The target is a DUF2188 domain-containing protein from Stenotrophomonas, with this sequence: MLIRVQNEQRHWRVLHPQKTETVSFHEGTAAFDFADALARDLHARTGQACAVRVETPDSYVDTVRYG

The starting antibody Fv, numbered sequentially along each chain, is: VH: EVQLVQSGAEVKKPGESLKISCKGSGYSFTYSWIGWVRQMPGKGLEWMGIIYPDDSHTRYSPSFQGQVTISADKSITTAYLQWSSLKASDTAMYYCARRSSISLGWAYDLWGQGTLVTVSS VL: DIVMTQTPLSSPVTLGQPASISCRSSQSLVYSDGYSFLSWLQQRPGQPPRLLIYEASNRYSGVPDRFSGSGAGTDFTLKISRVEAEDVGVYYCMQALALSPTFGGGTKVEIK

Every structure and binding effect described here is a computer prediction, and none has been measured.

With H: and L: marking the binder's heavy and light chains, and target residues left unprefixed, what does L:Y31L + L:D33N do? The tyrosine rests against T22, V23 and F34, and the aspartate lies near the similarly charged E21.

Predicted binding is essentially unchanged, so the starting design remains the current lead. The leucine reaches only V23, and the asparagine grazes E21. Lost packing and eased repulsion may cancel, or neither may matter much.

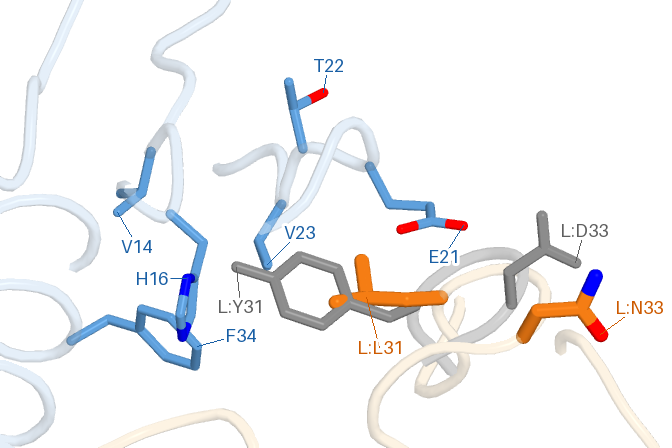
L:Y31L + L:D33N is shown near E21, T22, V23 and F34, with old side chains gray, new ones orange and target residues blue. The close-ups each come from a single predicted structure, whose polar contacts are dashed; the discussion ignores those that don't recur across predictions.

H:W106 lies against the helix residues F34, A37 and L38, H:S100 has no lasting contact, and L:S32 brushes E21. How does H:S100G + H:W106F + L:S32D fare?

Computed binding goes down. The phenylalanine keeps only F34, the glycine finds no partner, and the aspartate skims E21 and T22. H:I102 also loses its backbone hydrogen bond to D41. A looser loop or another negative charge near E21 could be responsible.

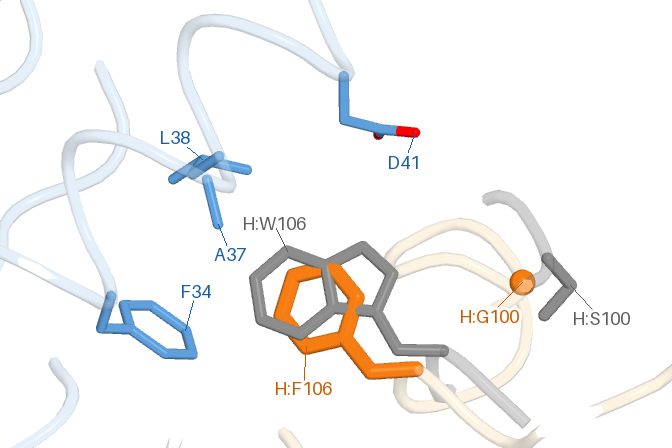
H:W106F and H:S100G are shown with F34, A37, L38 and D41.

What about H:W106F + L:D33H + L:F37L, which replaces the same tryptophan, the aspartate near E21 and a phenylalanine touching F34?

Predicted affinity increases, and this variant becomes the current lead. H:F106 sits against F34, L:L37 hardly reaches it, and L:H33 makes a backbone hydrogen bond to E21. H:W106F has now accompanied both a loss and a gain, so its companion swaps probably decide the difference.

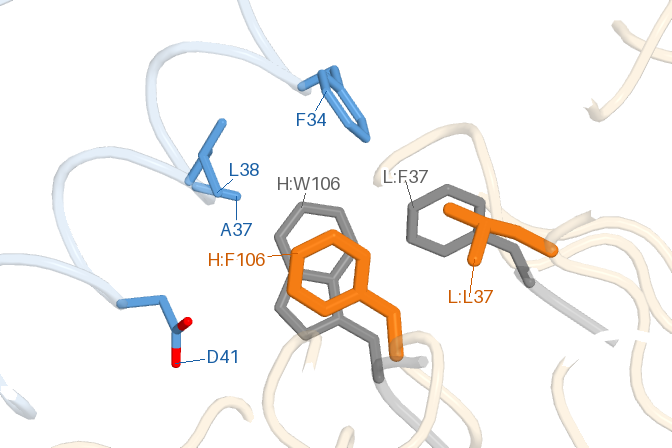
H:W106F and L:F37L appear beside F34, A37, L38 and D41.

H:Y31 touches A44, and L:H33 has its backbone bond to E21. What follows from H:Y31V + L:H33D?

The modelled interaction gets stronger, and both swaps are kept. The valine still meets A44, and the restored aspartate retains the backbone bond despite facing a like charge. That bond therefore needs no histidine. Valine may fit A44 better, though neither swap is tested alone.

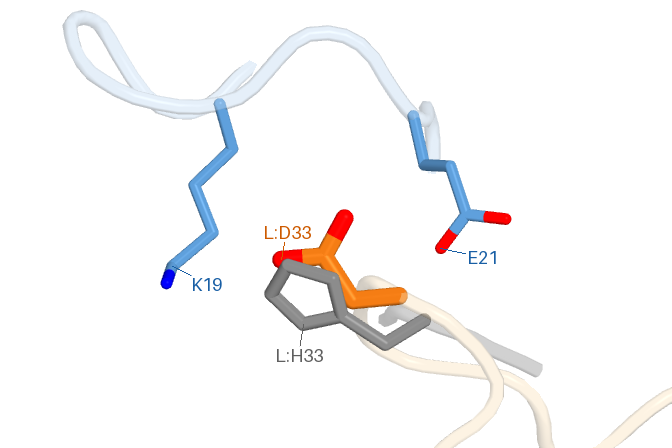
L:H33D is shown with K19 and E21.

How does the complex respond to H:Y52D + H:S101K + H:I102R? The tyrosine leans on R40, the serine grazes D41 and R45, and the isoleucine contacts L38 and makes a backbone hydrogen bond to D41.

Predicted affinity decreases sharply, and the binder cannot be placed reliably. Plausible causes include removing nonpolar packing and putting a lysine near the positive R45.

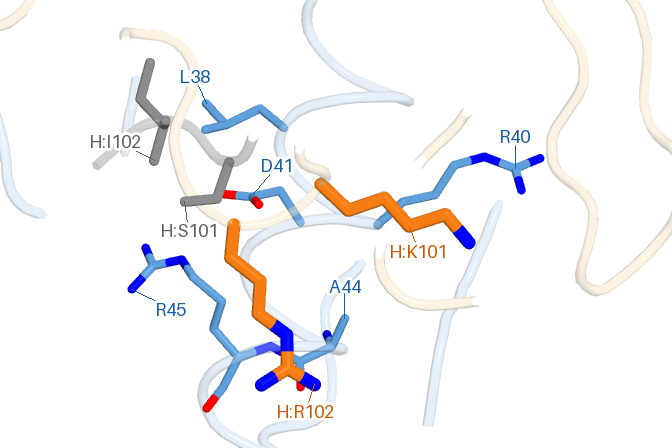
H:I102R and H:S101K are overlaid on the current lead's pose near L38, D41 and R45.

With H:S101 at the edge of D41 and R45, L:Y31 against F34, and L:L97 against V23 and F25, what does H:S101Y + L:Y31W + L:L97I bring?

Predicted binding is greatly reduced. Both new aromatics touch more of the target and the isoleucine keeps the leucine's partners, but H:I102 and H:F106 lose contact with D41. Crowding is possible, although the contacts do not explain so large a drop.

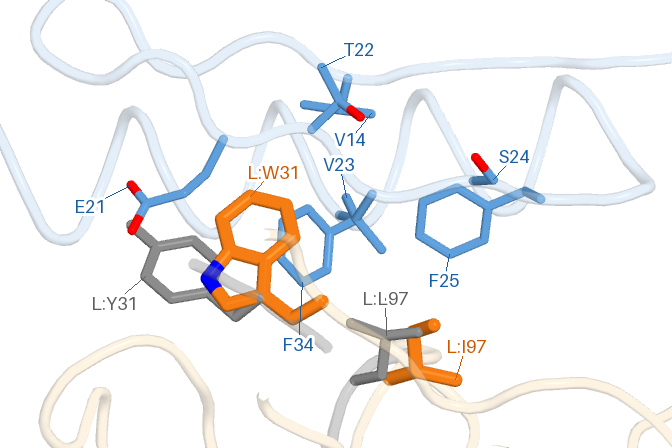
L:Y31W and L:L97I are drawn with E21, T22, V23, F25 and F34.

H:D55 forms a salt bridge with R40. What happens with H:D55I alone?

The swap is predicted to destabilize the complex severely. The binder adopts a different pose, with the isoleucine against F34, A37, L38 and D41. The charge pair probably helps set the binder's orientation, which a nonpolar side chain cannot do in the same way.

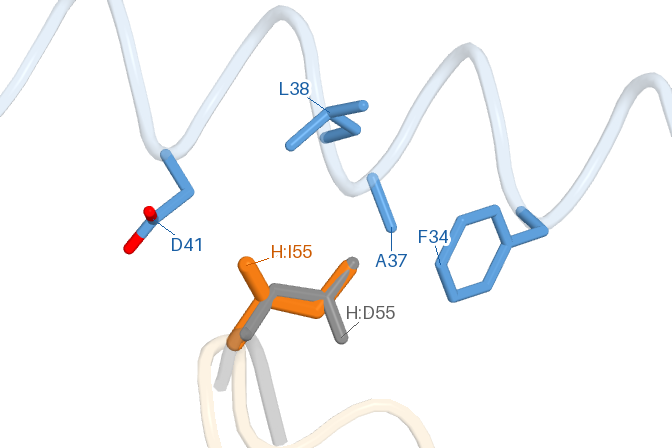
H:D55I is shown near F34, A37, L38 and D41, with the old binder overlaid on the new pose.

What is the effect of L:Y31H + L:L97Y, replacing the ring on F34 and the leucine on V23 and F25?

Computed binding goes down steeply. The pose shifts, the histidine meets S24, the new tyrosine only skims the strand, and L:Q27 loses its hydrogen bond to the S24 backbone. Tyrosine may be too bulky here, or histidine a poor partner for F34.

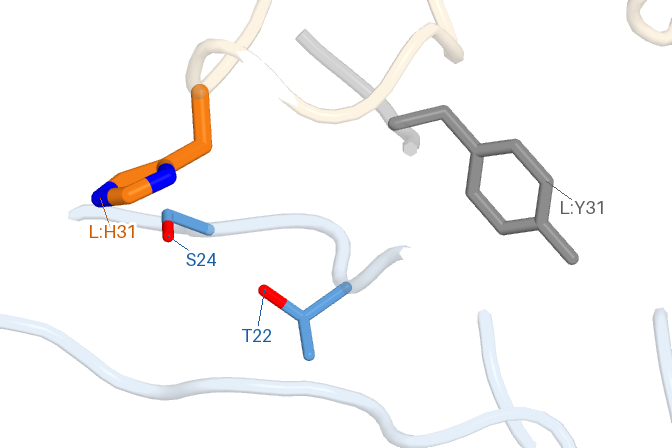
L:Y31H appears with T22 and S24, with the old binder overlaid on the new pose.

H:V31 touches A44, H:Y52 lies along R40, and L:A98 just reaches F25. How does enlarging them through H:V31I + H:Y52W + L:A98M turn out?

The modelled interaction gets much weaker. The isoleucine adds a backbone hydrogen bond to R45, the tryptophan adds A44, and the methionine covers F25 and A30. However, H:F106 leaves L38 and D41, and L:Q27 bonds to H26 instead of S24. The added bulk may disturb the overall fit.

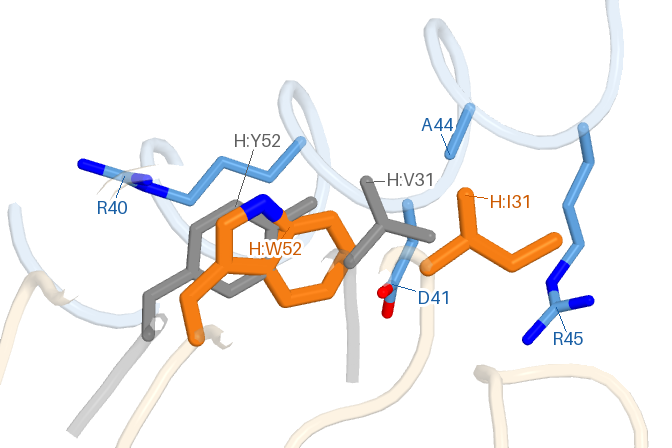
H:Y52W and H:V31I are shown beside R40, A44 and R45.

L:S32 rests against K19. What does L:S32Y do?

Predicted binding is improved, making this the current lead. The tyrosine hydrogen-bonds to the V14 backbone and spreads across H16, K19, E21, T22, V23 and F34, while L:D33 gains a salt bridge with K19. A ring with a polar tip seems to suit this mixed surface, outweighing the contacts that H:I102 and H:F106 lose on the helix.

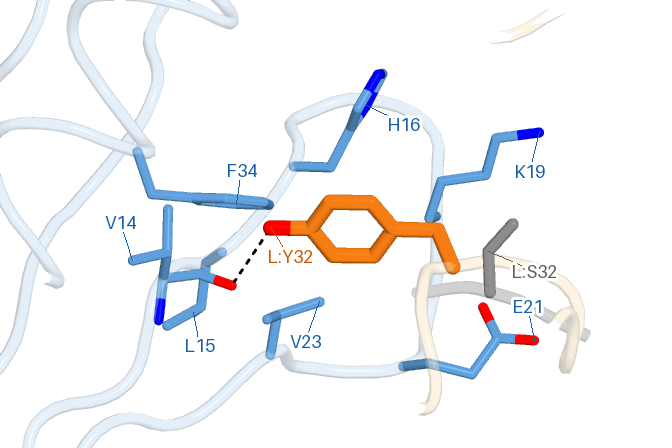
L:S32Y is drawn among V14, H16, K19, E21, V23 and F34.

Does L:L99Y, replacing a leucine that lies on the target's D33 and A37, make a difference?

Predicted affinity decreases. The tyrosine has the same partners, so the contacts offer no explanation. The smaller leucine may simply fit the helix better.

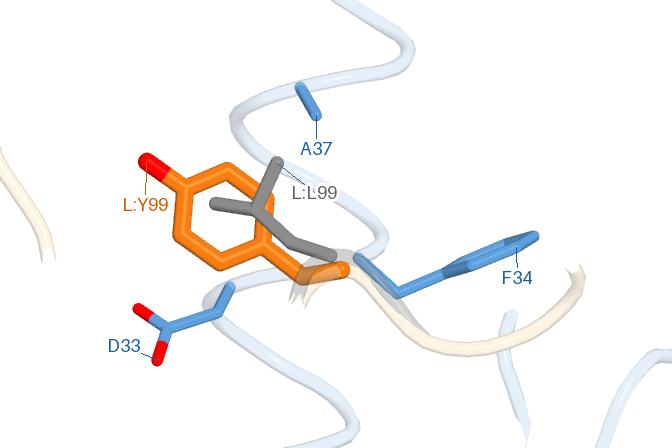
L:L99Y is shown with the target's D33, F34 and A37.

L:Y32 spans the patch around V14 and V23, while L:D33 pairs with K19 and has a backbone bond to E21. What comes of L:Y32S + L:D33E?

The modelled interaction gets weaker. The serine touches only K19, and the glutamate keeps the backbone bond without the salt bridge. Losing the ring probably accounts for much of this, since adding it alone was favorable.

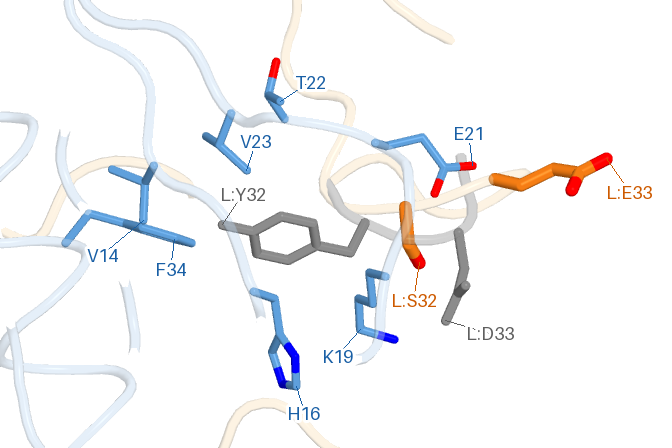
L:Y32S + L:D33E appears near V14, H16, K19, E21 and V23.

What if those same residues change along with the valine on A44, in H:V31Y + L:Y32S + L:D33G?

Computed binding goes far down. H:Y31 still touches A44, the serine keeps only K19, and the glycine retains only the E21 backbone bond. The steeper fall than in the preceding variant could reflect glycine's flexibility, the missing negative charge or the bulk at H:Y31.

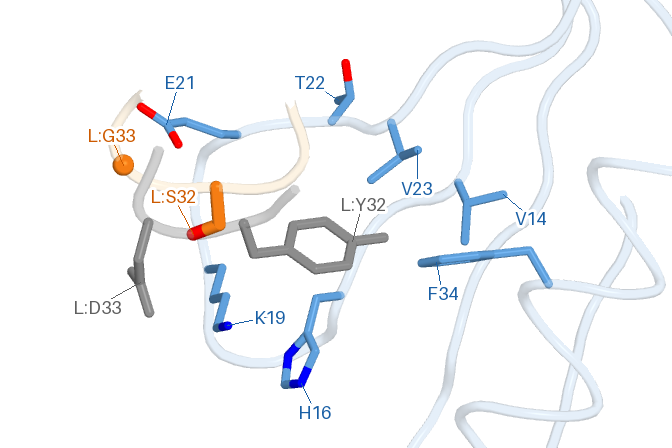
L:Y32S and L:D33G are shown near V14, H16, K19, E21 and V23.

H:Y52 lies against R40, and H:R59 forms a salt bridge with the target's D33. How does H:Y52R + H:R59D compare?

This pair is predicted to destabilize the complex greatly, and no trustworthy pose emerges. Repulsion is a likely cause, since each swap would bring like charges together.

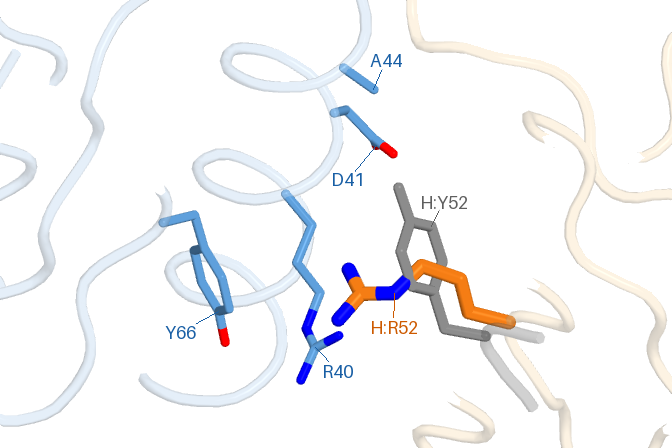
H:Y52R is overlaid on the current lead's pose near R40, D41, A44 and Y66.

What does H:R99G + L:Y31W do, given that the arginine forms a salt bridge with D41 and the tyrosine touches F34?

Predicted binding is reduced. The glycine makes no lasting contact, the tryptophan stays on F34, and L:D33 loses its bond to E21. H:I102 packs more widely, but perhaps too weakly to replace the salt bridge.

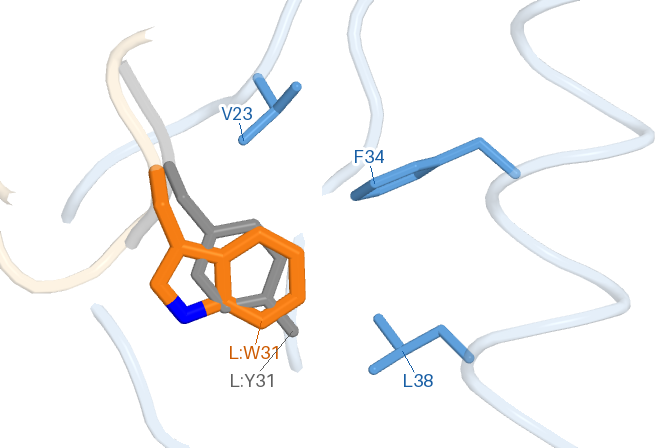
L:Y31W is drawn with V23, F34 and L38.

How does H:Y52H + H:R99K + L:Y32V fare, changing the ring on R40, the partner of D41 and the tyrosine bonded to V14?

Predicted affinity decreases. The histidine stays on R40, but H:H57 leaves it, the lysine does not hold D41, and the valine reaches only K19 and E21. Positive charge alone may not replace arginine's reach, though the smaller valine could equally explain the loss.

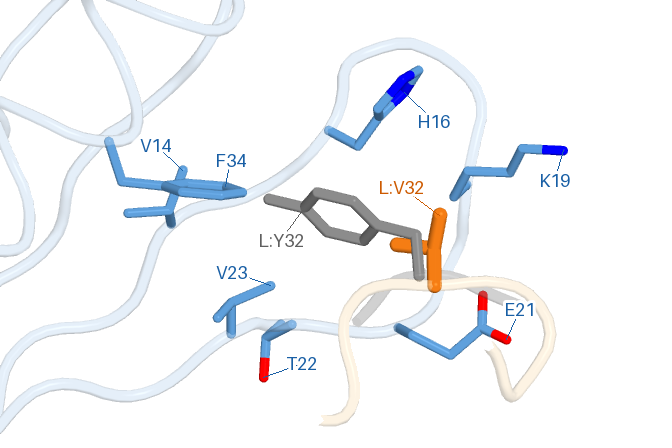
L:Y32V is shown with V14, H16, K19, E21 and V23.

The best design overall carries H:Y31V + H:W106F + L:S32Y + L:F37L and is predicted to bind far better than the start: VH: EVQLVQSGAEVKKPGESLKISCKGSGYSFTVSWIGWVRQMPGKGLEWMGIIYPDDSHTRYSPSFQGQVTISADKSITTAYLQWSSLKASDTAMYYCARRSSISLGFAYDLWGQGTLVTVSS VL: DIVMTQTPLSSPVTLGQPASISCRSSQSLVYYDGYSLLSWLQQRPGQPPRLLIYEASNRYSGVPDRFSGSGAGTDFTLKISRVEAEDVGVYYCMQALALSPTFGGGTKVEIK

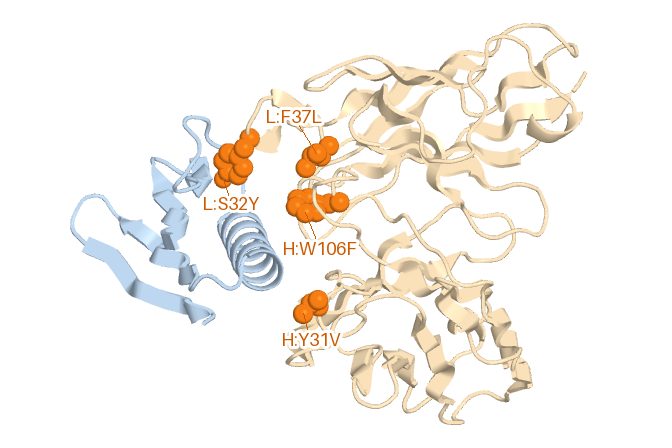
The whole final complex is shown with the target pale blue, the binder pale orange and side chains that differ from the start as orange spheres.

Along the target's helix, the predictions favor complementary charges: H:D55 for R40, H:R59 for D33 and H:R99 for D41. The rings of H:W33, H:Y52 and H:H57 surround R40, while modest aliphatic side chains serve at H:V31 on A44 and L:L99 on A37.

On the neighboring strands and loop, they favor tyrosine at L:32 for broad packing and a hydrogen bond to the V14 backbone. It is supported by L:Y31 on F34, the acidic L:D33 beside K19, and L:L97 on V23 and F25. They disfavor variants that break the helix salt bridges, put charges at H:52, shrink L:Y32 or add bulk from L:97 to L:99. Extra contacts alone do not ensure stronger predicted binding.